Client: The target is the CBM21 domain of human protein phosphatase 1 regulatory subunit 3B: RNRLQADHVCLENCVLKDKAIAGTVKVQNLAFEKTVKIRMTFDTWKSYTDFPCQYVKDTYAGSDRDTFSFDISLPEKIQSYERMEFAVYYECNGQTYWDSNRGKNYRII

The starting design is a 90-residue minibinder: MLRLRFELINAETGEILEEKEAEIDASEYSSEEEFLAALYEKAKAVAGDTKKVLVVVSNPNKPPPNEGRALFDLEKGEVIEATEPFKSLN

Here is the predicted structure of the unmutated complex.
């Protein structure tokens, strides 16, 4: 994706499992200390929860990018009119960067 | 002017009744109540036989939370629940 070259964070892949959503996030290696979280709603942004992503150990040295992963349990039922969706945020060096799918967020169907 | 995305949803079935983008002049509204009244009229316009409509409004130029929502009971003419969408989108 060319978005990582213009953006500091992007969702790489995402797989919907039976009761969970899992995937990976690519970030620019801007600092040693990095925080990557998934901001997710289960009620169409009436509320949200931030889920931390875990650093994925990479044997490829010298990369200018790091990978983080997530595996988030989904509620078994939501109201038929509610939507689950999320955006990715990346904080380092006191700066915050977002992948919000160009403002539309990532919807879980 | 805000470029917003509107989704109007049958709150009984989850069916999307209408989905569109429009530019909104935020200066035309002075309160959450006035904005909610405008959303209610949008819901009425597309509802047909639908008794409850969820209106979701988002600003794609903001990070989350960048959506507001209002659940309307069109049978009773009431707001069942709402966030503060006007505040959230500005």
């Amino acid at each position: 994706r060319n978005r990582l070259q213009a953006d500091h964070v992007c969702l790489e892949n995402c797989v919907l499992k039976d009761k969970a959503i899992a995937g990976t996030v690519k970030v620019q290696n801007l600092a040693f200390e990095k925080t990557v979280k998934i901001r997710m709603t289960f009620d169409t942004w009436k509320s949200y929860t931030d889920f931390p992503c875990q650093y994925v150990k990479d044997t490829y040295a010298g990369s200018d990018r790091d990978t983080f992963s997530f595996d988030i349990s989904l509620p078994e039922k939501i109201q038929s009119y509610e939507r689950m969706e999320f955006a990715v945020y990346y904080e380092c060096n006191g700066q915050t960067y977002w992948d919000s799918n160009r403002g539309k967020n990532y919807r879980i169907i | 002017m805000l470029r917003l995305r509107f989704e109007l949803i049958n709150a009984e079935t989850g069916e999307i009744l209408e989905e569109k983008e429009a530019e909104i002049d935020a200066s035309e509204y002075s309160s959450e109540e006035e904005f909610l009244a405008a959303l209610y009229e949008k819901a009425k316009a597309v509802a047909g036989d639908t008794k409850k409509v969820l209106v979701v409004v988002s600003n794609p130029n903001k990070p989350p939370p960048n959506e507001g929502r209002a659940l309307f009971d069109l049978e009773k003419g009431e707001v069942i629940e709402a966030t503060e969408p006007f505040k959230s989108l500005n």

Where do they meet?

Consultant: Binder P63 and P64 rest on target W98, with P64 also touching target W45 and A87 and hydrogen-bonding through its backbone to target R39. Binder E7 forms salt bridges with target R83 and R107, and binder R69 with target E82. These structures, like every gain, loss or tie we discuss, are computed estimates rather than measurements.

Client: Each step builds on the best design so far, the reference. Binder V56, in strand 3, touches target T44. What happens to binding with V56W?

Consultant: It is predicted to go down, so valine stays. The tryptophan cannot be placed reliably; it may be too bulky here.

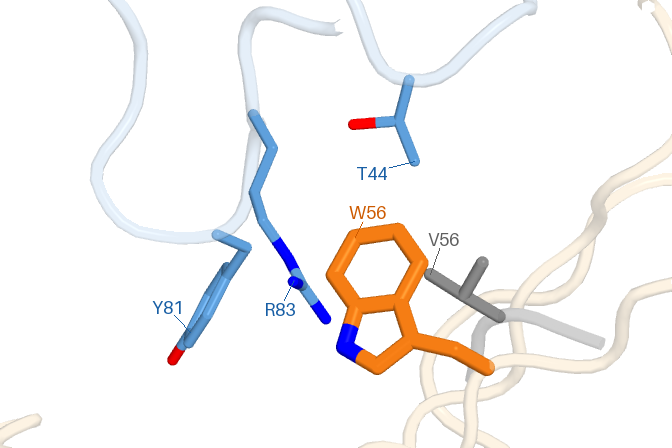
V56W, with the old side chain gray, the new one orange, and target T44, Y81 and R83 blue. Throughout, dashed lines are the polar contacts of just the one model drawn; the text goes by what most predictions agree on, which may be fewer bonds.

Client: Binder A11, in a loop, rests against target Y81. Tell me whether A11E binds better or worse than the reference.

Consultant: Neither; predicted binding is about equal, and alanine stays. There is no dependable pose to show what the glutamate does.

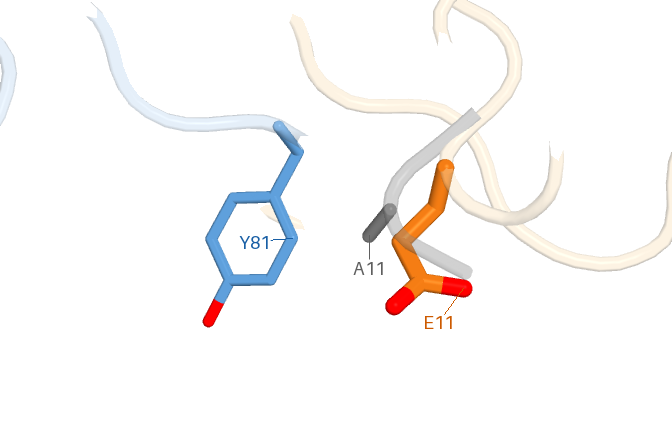
A11E beside target Y81.

Client: Binder R69, in strand 4, pairs with target E82, touches target T44 and K46, and hydrogen-bonds to the target's D43 backbone. Can you tell me whether R69K damages the interface?

Consultant: No, binding is expected to hold, and the reference is unchanged. Lysine loses target D43 and K46 but keeps T44 and the E82 salt bridge, suggesting that the positive charge matters most.

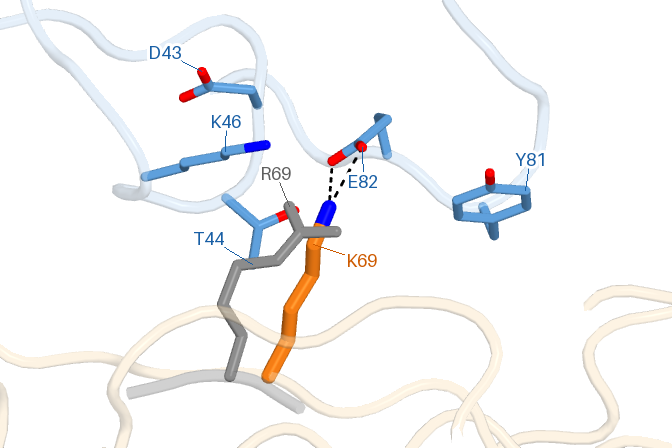
R69K among target D43, T44, K46, Y81 and E82.

Client: Binder E7, in strand 1, pairs with target R83 and R107, while binder A11 touches target Y81. Would E7K+A11R tighten or loosen the grip?

Consultant: Loosen it, by prediction, so neither is kept. The pose is uncertain. Lysine facing two arginines could be repelled, but the two substitutions' effects cannot be separated.

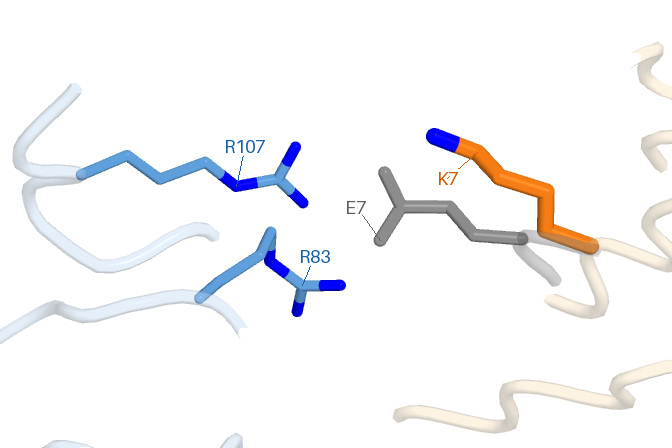
E7K with target R83 and R107.

Client: Binder E32, in helix 1, has no stable target contact. Binder E67, in strand 4, touches and hydrogen-bonds to target W45, near target E85. What happens with E32D+E67A?

Consultant: Predicted binding goes up, making this the reference. Binder D32 still has no stable contact, and A67 only grazes target W45. Relieving repulsion from target E85 may outweigh the lost hydrogen bond, though neither substitution is tested alone.

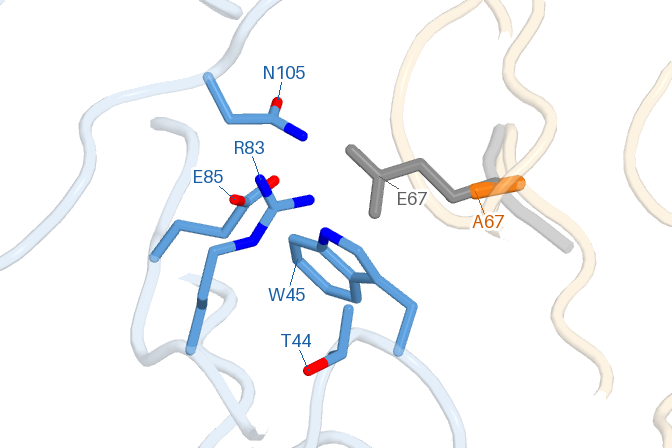
E67A with target T44, W45, R83, E85 and N105.

Client: Binder loop residue N66 brushes target G103 and N105. Does N66P leave binding better or worse?

Consultant: Neither; computed binding is about level, so asparagine stays. Proline lies against target W45, as does binder P65, perhaps making up for the lost polar side chain.

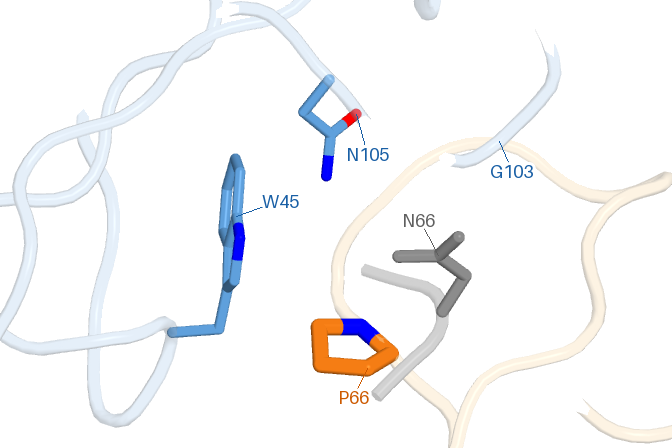
N66P with target W45, G103 and N105.

Client: Back to binder A11, against target Y81. Would A11P damage the interface?

Consultant: Yes, binding is predicted to suffer, so it is dropped. Proline only skims target S80 and Y81, and binder R69 loses its contacts with target D43 and K46. Proline's restricted backbone may reshape the loop and shift the binder.

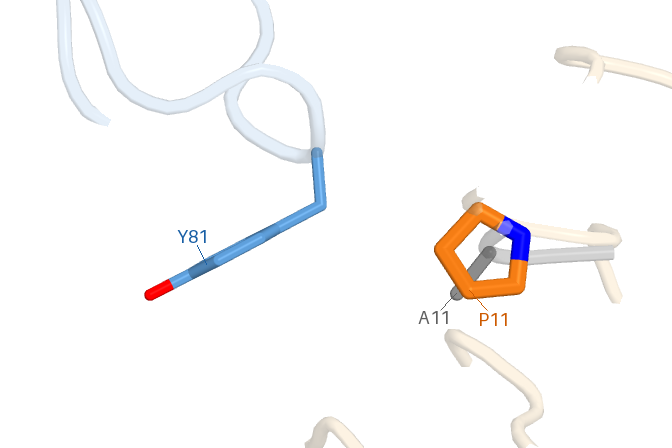
A11P near target Y81, with the old binder overlaid on the new pose.

Client: Binder loop residue G14 lightly touches target S80 and Y81. Would G14E tighten or loosen the grip?

Consultant: Tighten it, in the predictions, and this becomes the reference. The glutamate has no lasting target contact. Elsewhere, binder L54, V56 and P65 gain contacts with target Y81, R83 and W45 respectively, while binder A11 leaves target Y81 and binder E7 leaves target R107. The benefit may come from this reseating.

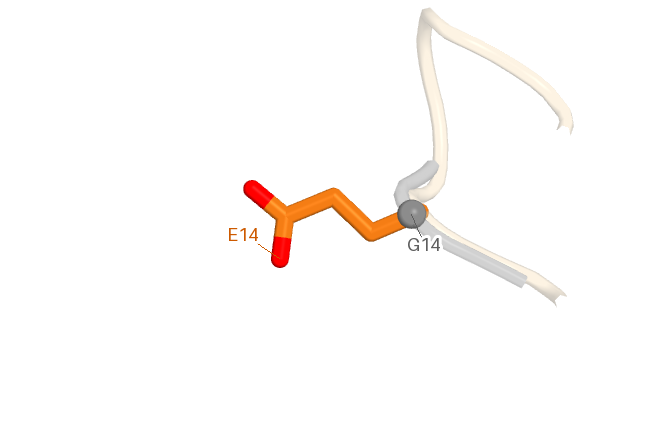
G14E, with the old binder overlaid on the new pose and no target residue close enough to draw.

Client: Binder P85 sits in a loop without a stable target contact. What happens to binding with P85E?

Consultant: It is predicted to rise, giving a new reference. The glutamate has no stable contact either. Binder R69 now also nestles against target E82, and binder R5 approaches the like-charged target R83, but these changes do not clearly explain the gain.

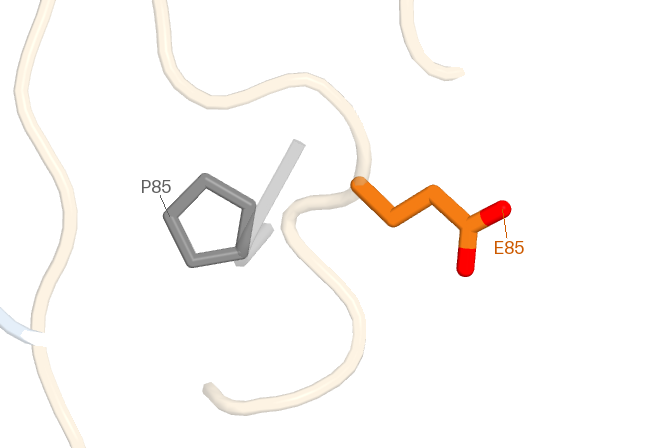
P85E, with the old binder overlaid on the new pose and no target residue within drawing range.

Client: Binder N59, in a loop, just grazes target G103. Tell me whether N59D binds better or worse.

Consultant: Far worse, by prediction, so asparagine stays. No reliable pose emerges. The amide may help shape the loop carrying binder P60, P63 and P64.

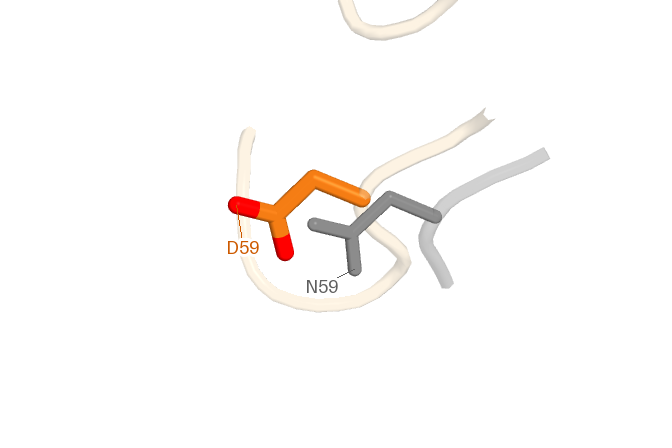
N59D, with no target residue close enough to draw.

Client: In the current reference, binder N66 hydrogen-bonds to target N105 and the backbone of target G103. Can you say whether N66V damages the interface?

Consultant: Yes, predicted binding suffers badly, and the reference stands. Valine touches target W45 but cannot make those side-chain hydrogen bonds. Proline may have been tolerated earlier because that reference had no such bonds to lose, or because it suits the loop better.

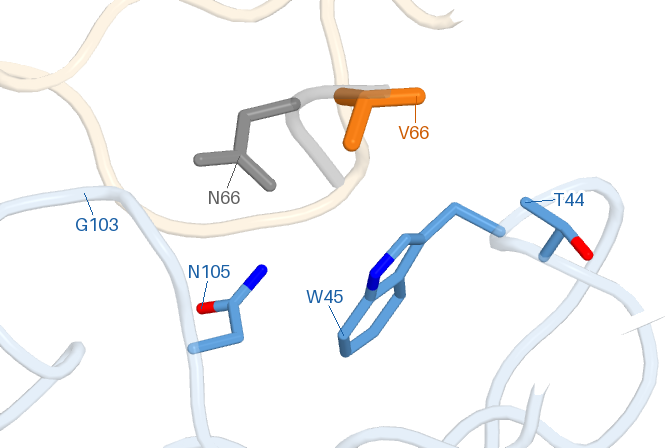
N66V with target T44, W45, G103 and N105.

Client: Binder A67 only brushes target T44 and W45. Would A67M tighten or loosen the grip?

Consultant: It is expected to loosen it, so alanine stays. Methionine reaches target T44, W45 and E85, but binder P60 loses target G103. The longer side chain may push the neighbouring loop out of place.

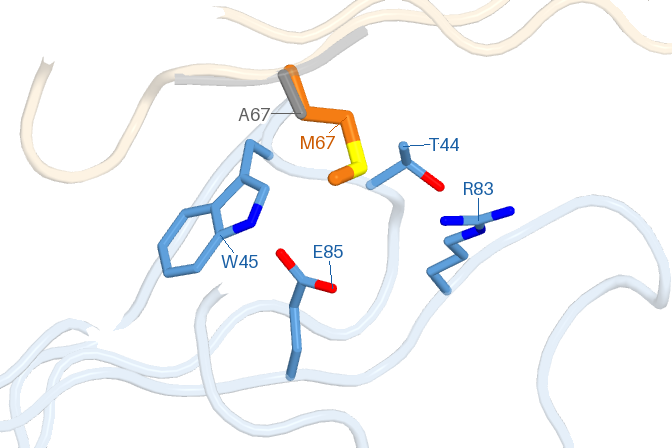
A67M with target T44, W45, R83 and E85.

Client: And what happens with A67W, replacing that same light contact with target T44 and W45?

Consultant: Predicted binding falls sharply, and alanine stays again. There is no trustworthy pose, but together with methionine this suggests there is little room here.

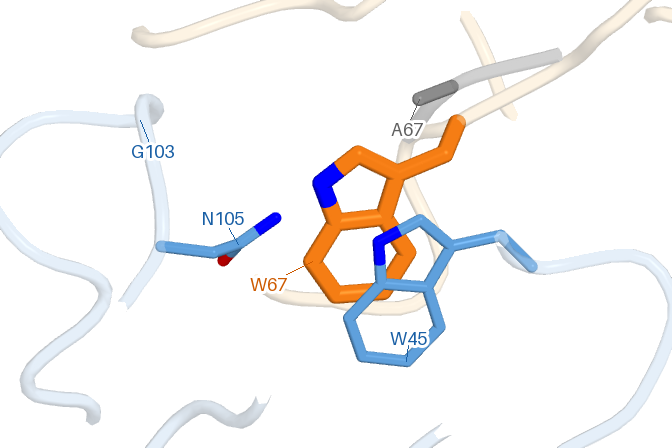
A67W with target W45, G103 and N105.

Client: Binder T50, in a loop, has no lasting target contact. Is T50A better or worse?

Consultant: Worse for predicted binding, so threonine stays. Alanine has no lasting contact either. Binder R5 gains target K104 and binder R69 sits less snugly against target E82, but the cause is unclear.

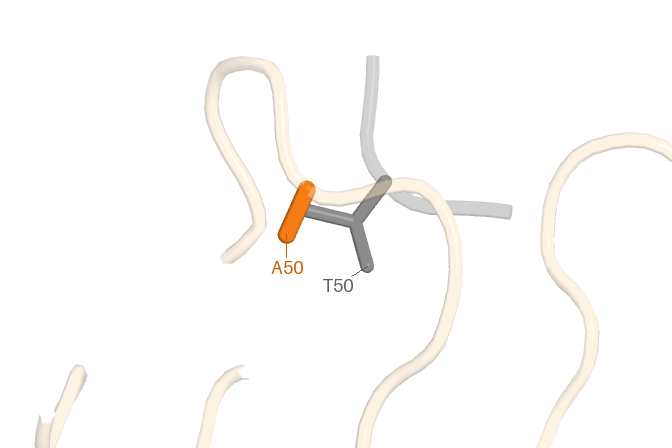
T50A, with no target residue within drawing range.

Client: Returning to binder N59, which grazes target G103, does N59S damage the interface?

Consultant: Yes, binding is predicted to suffer greatly, so the reference stands. Serine still brushes target G103, but binder P60 loses its contact there. Since both charged aspartate and neutral serine fare badly, the loop probably depends on asparagine's particular shape and hydrogen bonding.

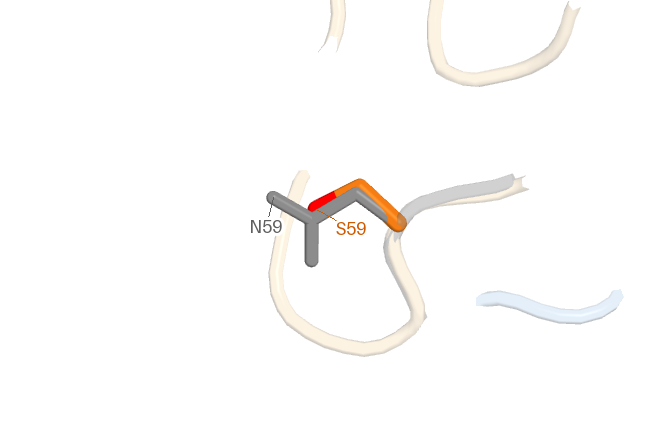
N59S, with no target residue close enough to draw.

Client: Which design is best overall?

Consultant: G14E+E32D+E67A+P85E is predicted to bind far better than the start, with moderate confidence in its modelled interface. Its sequence is: MLRLRFELINAETEEILEEKEAEIDASEYSSDEEFLAALYEKAKAVAGDTKKVLVVVSNPNKPPPNAGRALFDLEKGEVIEATEEFKSLN

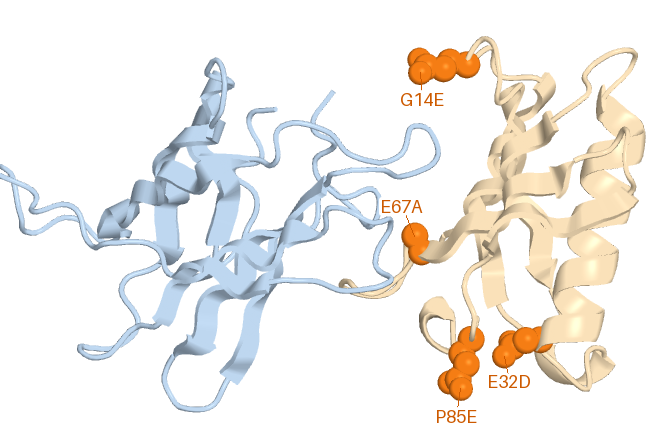
The final complex, with the target pale blue, the binder pale orange and side chains that differ from the start as orange spheres.

Client: So what does this target want from a binder?

Consultant: The predictions favor a proline-rich binder loop against the target's aromatic patch: P63, P64 and P65 together cover target W98, W45 and Y48, while binder P60 rests on target G103. They favor asparagine at binder 66, for hydrogen bonds to target G103 and N105, and at binder 59, probably for loop shape.

On the binder's strands, they favor a small, uncharged residue at 67 and aliphatic side chains nearby, with L54 and L71 on target Y81 and V56 on target R83. Complementary charges complete the interface: an acid at binder 7 for target R83, and arginine or lysine at binder 69 for target E82. Binder E14, E85 and T50 are also preferred, though direct contacts do not explain why.

They argue against bulk at binder 56 or 67, proline at 11, valine at 66, aspartate or serine at 59, and positive charges at 7 and 11 together.